Client: My target is the FKBP-type PPIase domain of Helicobacter hepaticus trigger factor: DDTAQIDFEGFVDGKAFEGGKGENFNLAIGSNQFIPGFEDALIGMKNGEKRTIKVTFPEQYQAKHLAGKEASFDVTLHKILQKELP

My starting nanobody, numbered sequentially, is: QVQLQESGGGLVQPGGSLRLSCAASGSSISHYYVGWYRQDPGKGRELVALITTGGRTEYAGSVKGRFTISRDNAKNTVYLEMSSLKPEDTAVYYCNAFPPLLYGEDAGFWGQGTQVTVSS

Consultant: All structures and outcomes here are computed predictions, plausible but unverified by measurement.

Client: Would ordering Y103E give me a better binder?

Consultant: No, a worse one is predicted. In CDR3, Y103 rests against target I35, P58 and Y61 and makes a backbone hydrogen bond with target Q33. Glutamate yields no reliable pose, perhaps because charge suits this nonpolar patch poorly.

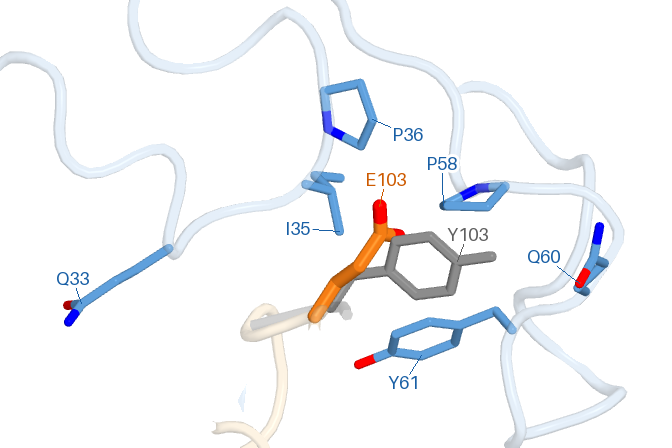
Y103E near target I35, P58 and Y61, with the old side chain gray, the new orange and target residues blue. The close-ups each come from a single predicted structure, whose polar contacts are dashed; only those that persist from model to model count as bonds in the text.

Client: How does Y33N/T53G change affinity?

Consultant: It probably lowers it sharply. Y33 in CDR1 touches target E18 and A63 and hydrogen-bonds to the E18 backbone, while T53 in CDR2 bonds to the target's G19 backbone. With both shortened, the binder cannot be placed confidently.

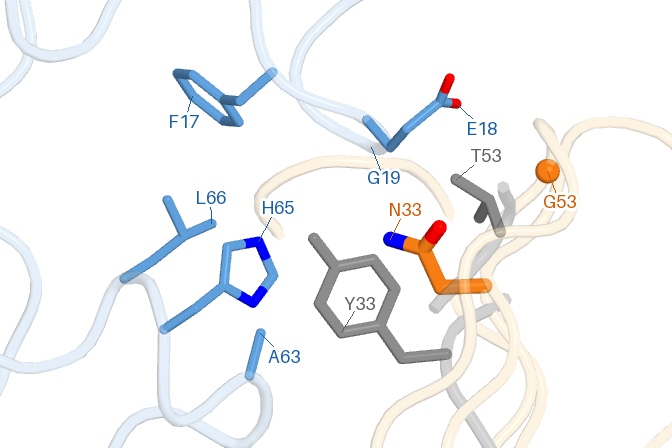
Y33N/T53G near target E18, G19 and A63.

Client: Imagine the reference, my best design so far, with only Y103W. How would it compare?

Consultant: Predicted affinity is comparable. Tryptophan keeps tyrosine's packing and adds target P36 and Q60, but loses the backbone bond to target Q33. Another large aromatic seems acceptable, though the reference stays.

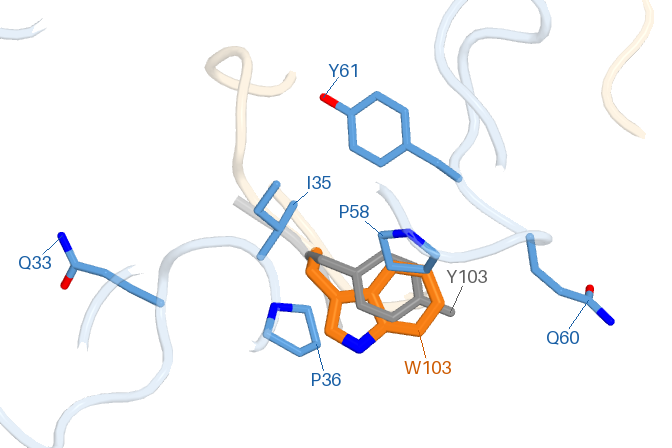
Y103W near target I35, P36, P58, Q60 and Y61.

Client: Would Y33F/G54T give me a better binder?

Consultant: No, an equivalent one is expected. F33 still touches target E18 and A63 but lacks the hydroxyl that bonded to E18. In CDR2, T54 replaces glycine's backbone bond to E18 with a side-chain bond and packing, which may compensate.

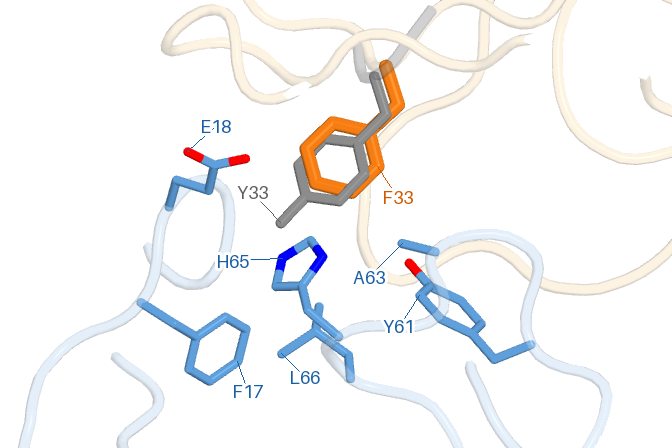
Y33F near target E18 and A63.

Client: What does Y33D/Y103N do to affinity?

Consultant: It probably lowers it greatly, and no dependable pose emerges. Both rings lose their packing, and aspartate could put negative charge beside target E18. Neither change can be blamed alone.

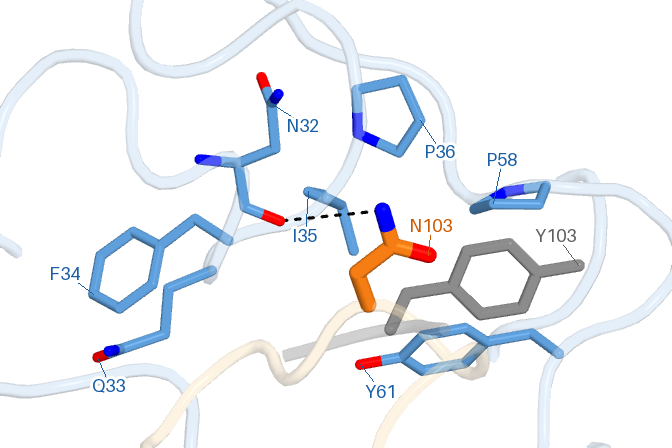
Y103N near target I35, P58 and Y61.

Client: How would Y59A/F98V/Y103K compare?

Consultant: Predicted affinity is far lower. In the reference, Y59's backbone bonds to target K64, F98 leans on target Q62, and Y103 covers its nonpolar patch. Removing these rings leaves the pose uncertain and their contributions unresolved.

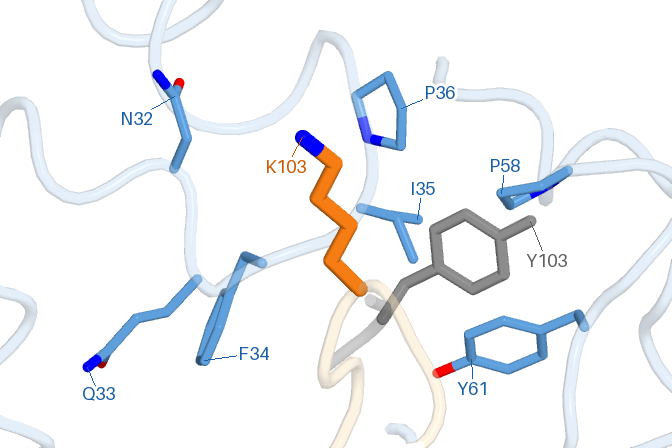
Y103K near target I35, P58 and Y61.

Client: Would ordering R56G/L101I/L102Q be an improvement?

Consultant: No, it is predicted to be equivalent. Position 56 loses target H65. I101 stays in the target's aromatic pocket of F8, F34 and F73, trading F57 for F17 and keeping its backbone bond to I35. Like leucine, Q102 touches target Q33 and F34.

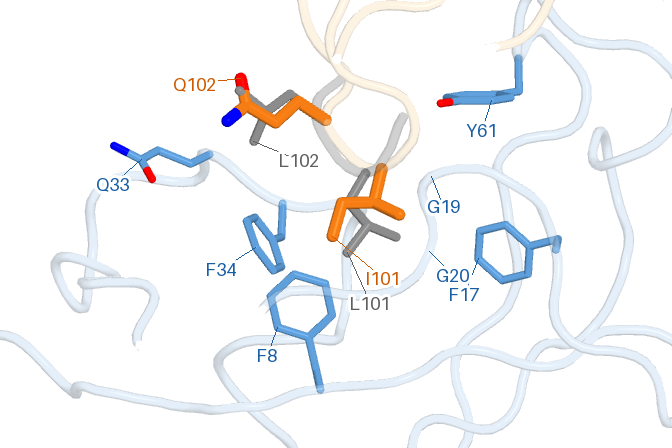
L101I/L102Q near target F8, F17, Q33 and F34.

Client: How does Y33V/L50I affect affinity?

Consultant: It probably lowers it steeply, with no trustworthy pose. L50 in CDR2 normally meets target Q62 and A63, and Y33 shares A63. Valine may be too short to replace the ring, though isoleucine could also contribute.

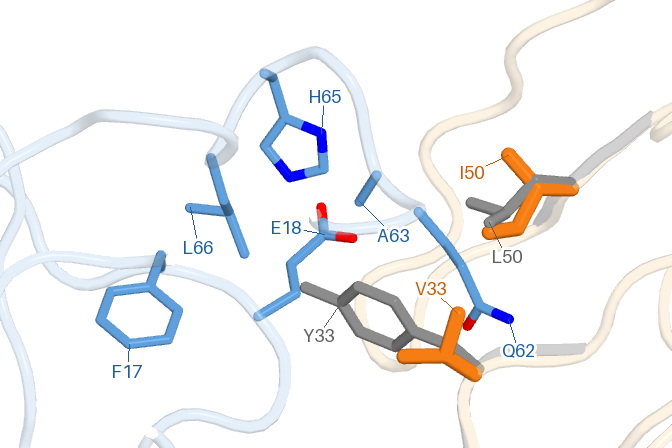
Y33V/L50I, laid onto the earlier design's pose, near target E18, Q62 and A63.

Client: Suppose only G55Q differs from the reference?

Consultant: Predicted affinity is higher, so this becomes the reference. Either residue at this CDR2 position only grazes target E18. R56 gains a hydrogen bond to target H65, but that also appears in designs that do no better, so the contacts leave the gain unexplained.

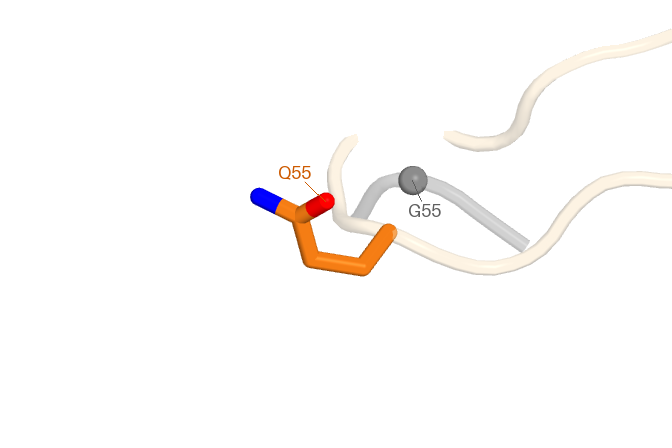
G55Q, with no target residue close enough to draw.

Client: Would L50Y/E58D/Y103F give me a better binder?

Consultant: No, a much worse one is predicted, without a credible pose. E58 in CDR2 had hydrogen-bonded to target K64 and H65. Shortening it, crowding target Q62 and A63 with Y50, or dropping Y103's hydroxyl could each matter.

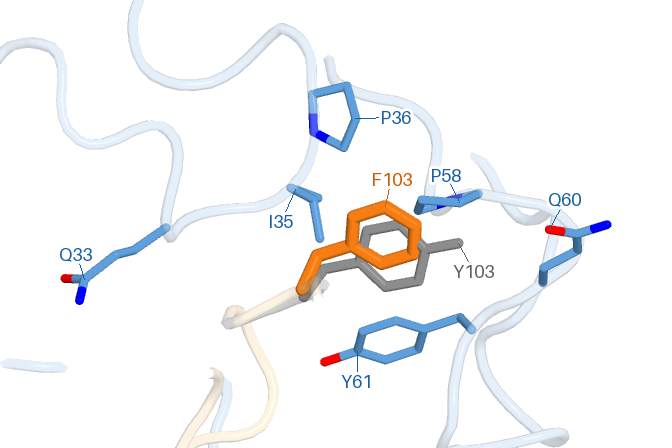
Y103F near target I35, P36, P58 and Y61.

Client: How does P99L/L102Q change affinity?

Consultant: It probably raises it, and both changes carry forward. In CDR3, P99 has no lasting contact, whereas leucine reaches target F25. Q102 only skims the surface, L101 swaps target F57 for F38, and Y33 gains a bond to target H65 as R56 loses one. The new hydrophobic contact may help, but it isn't isolated.

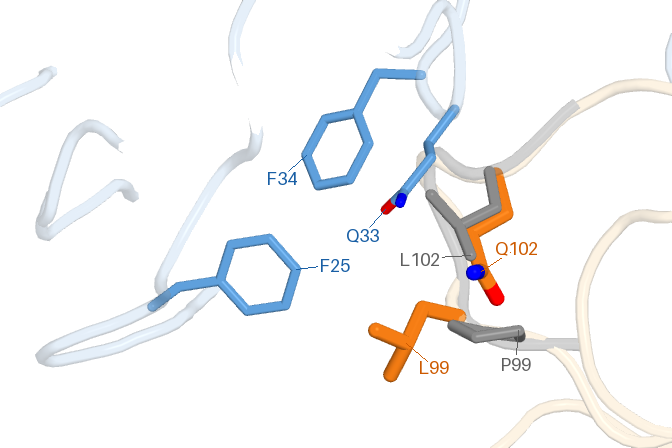
P99L/L102Q near target F25, Q33 and F34.

Client: How would Y103L compare with this reference?

Consultant: Predicted affinity is lower. Leucine keeps the backbone bond to target Q33 and touches target F34 and I35, but misses P58 and Y61. Hydrophobicity without the ring's reach seems insufficient.

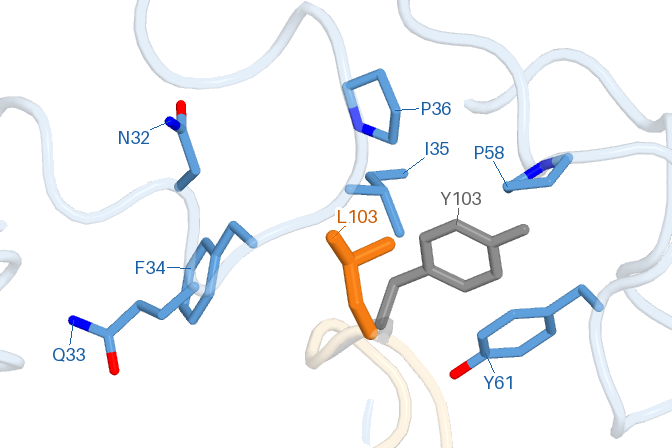
Y103L near target F34, I35, P58 and Y61.

Client: Would ordering Y103Q improve things?

Consultant: No, a worse binder is expected. Glutamine hydrogen-bonds to the backbone of target N32 and F34, yet also gives up target P58 and Y61. The polar bonds apparently don't repay that packing.

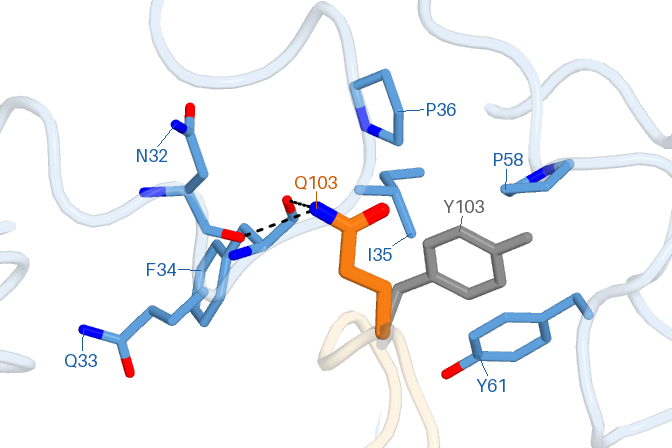
Y103Q near target N32, F34, P58 and Y61.

Client: What does G54D/L101F/Y103A do to affinity?

Consultant: It probably leaves it unchanged, so the reference stays. A103 keeps only its backbone bond, and D54 puts like charge beside target E18, which T52 releases. F101 reaches target G20 and F25 while losing F38, and F98 picks up target Y61. These gains may offset the losses.

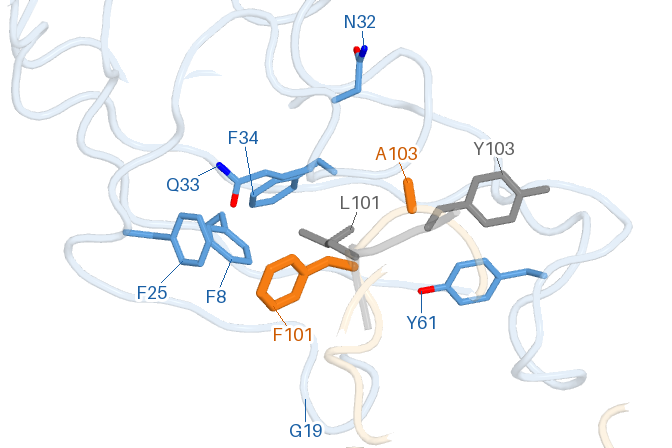
L101F/Y103A near target F8, F25, Q33 and Y61.

Client: Imagine L50I/Y103K instead. How would it compare?

Consultant: Predicted affinity is lower. I50 keeps target Q62 but loses A63. Lysine bonds to the target's N32 backbone and abandons P58 and Y61, echoing the glutamine design.

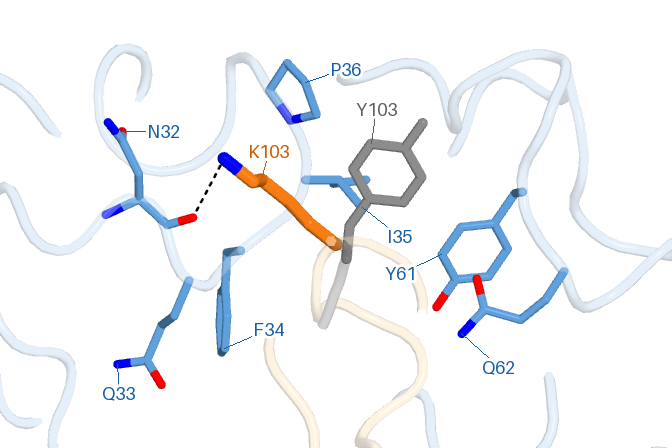
Y103K near target N32, F34, I35 and Y61.

Client: Would G54Y/E58D/P100V give me a better binder?

Consultant: Yes, a better one is predicted, and it becomes the reference. V100 in CDR3 keeps proline's contacts with target F17, G19 and Y61 and adds F57. Y54's backbone bonds to target E18, where glycine had little contact. D58 still touches target K64 but loses glutamate's hydrogen bonds, while R56 bonds to target H65 again.

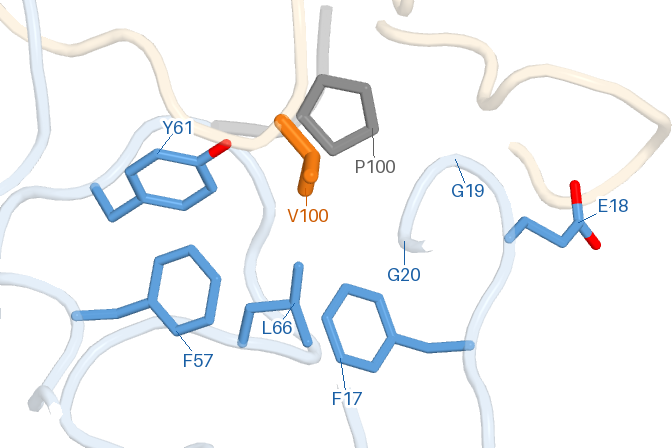
P100V near target F17, G19, F57 and Y61.

Client: How does Q102G/D106K change affinity?

Consultant: It probably lowers it sharply. Position 102 trades packing against target F34 for a backbone bond to target Y61, and K106 presses on target Q33, which aspartate only brushed. The binder shifts, and Y33 loses target A63 and H65. Glycine's flexibility or the charge reversal could be responsible.

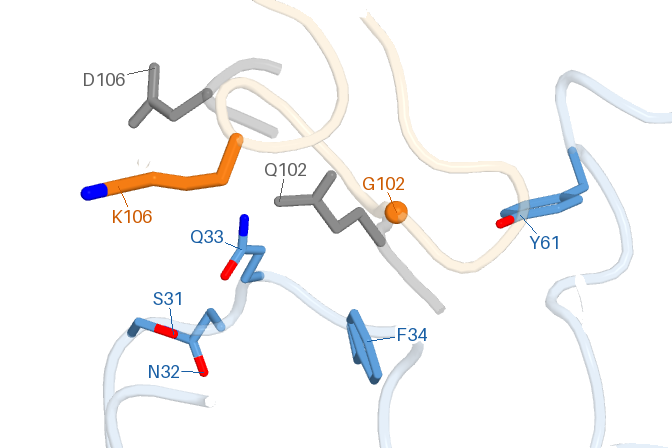
Q102G/D106K near target Q33, F34 and Y61.

Client: How would V100P alone compare?

Consultant: Predicted affinity is far lower. Proline retains target F17, G19 and Y61 but misses F57, and T53 loses target G19. This isolates valine's importance in the reference, plausibly through fuller packing or a less constrained backbone.

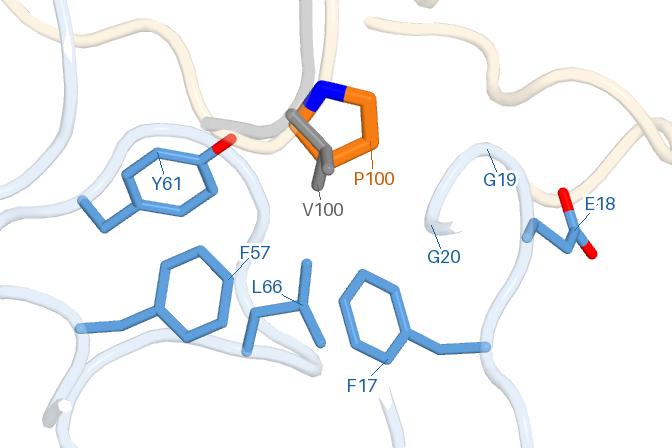
V100P near target F17, G19, F57 and Y61.

Client: Which design comes out best overall?

Consultant: G54Y/G55Q/E58D/P99L/P100V/L102Q is predicted to bind far better than the start, with moderate confidence in its interface: QVQLQESGGGLVQPGGSLRLSCAASGSSISHYYVGWYRQDPGKGRELVALITTYQRTDYAGSVKGRFTISRDNAKNTVYLEMSSLKPEDTAVYYCNAFLVLQYGEDAGFWGQGTQVTVSS

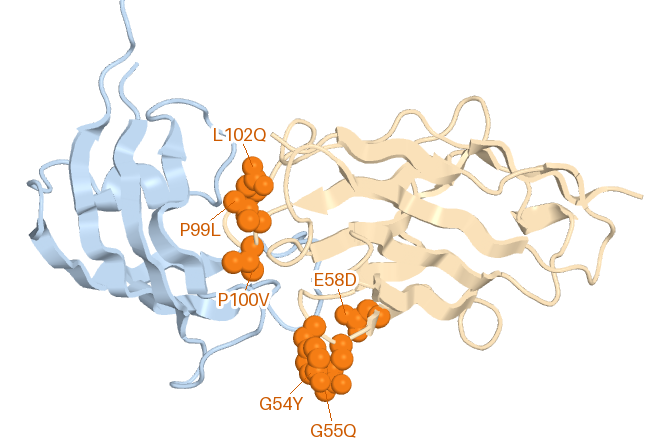
The final complex, with the target pale blue, the binder pale orange and side chains differing from the start as orange spheres.

Client: What does this target want from a binder?

Consultant: The predictions favor hydrophobic CDR3 side chains against the target's phenylalanines: L99 at F25, V100 at F17 and F57, and L101 among F8, F38 and F73. Isoleucine and phenylalanine also fit at 101 in combined changes. Binder positions 101 and 103 anchor the loop through backbone bonds to target I35 and Q33, and 103 prefers tyrosine or tryptophan spanning target I35, P58 and Y61.

They also favor an aromatic at binder position 33 against target E18 and A63, with CDR2 hydrogen bonds to target E18, G19, K64 and H65. Glutamine is preferred over glycine at 55, for unclear reasons.

They disfavor restoring proline at 100, and smaller or charged residues at 103, although alanine breaks even alongside other changes. Small residues at 33, replacements for L50, and Q102G/D106K also look risky, but each appears only in combination.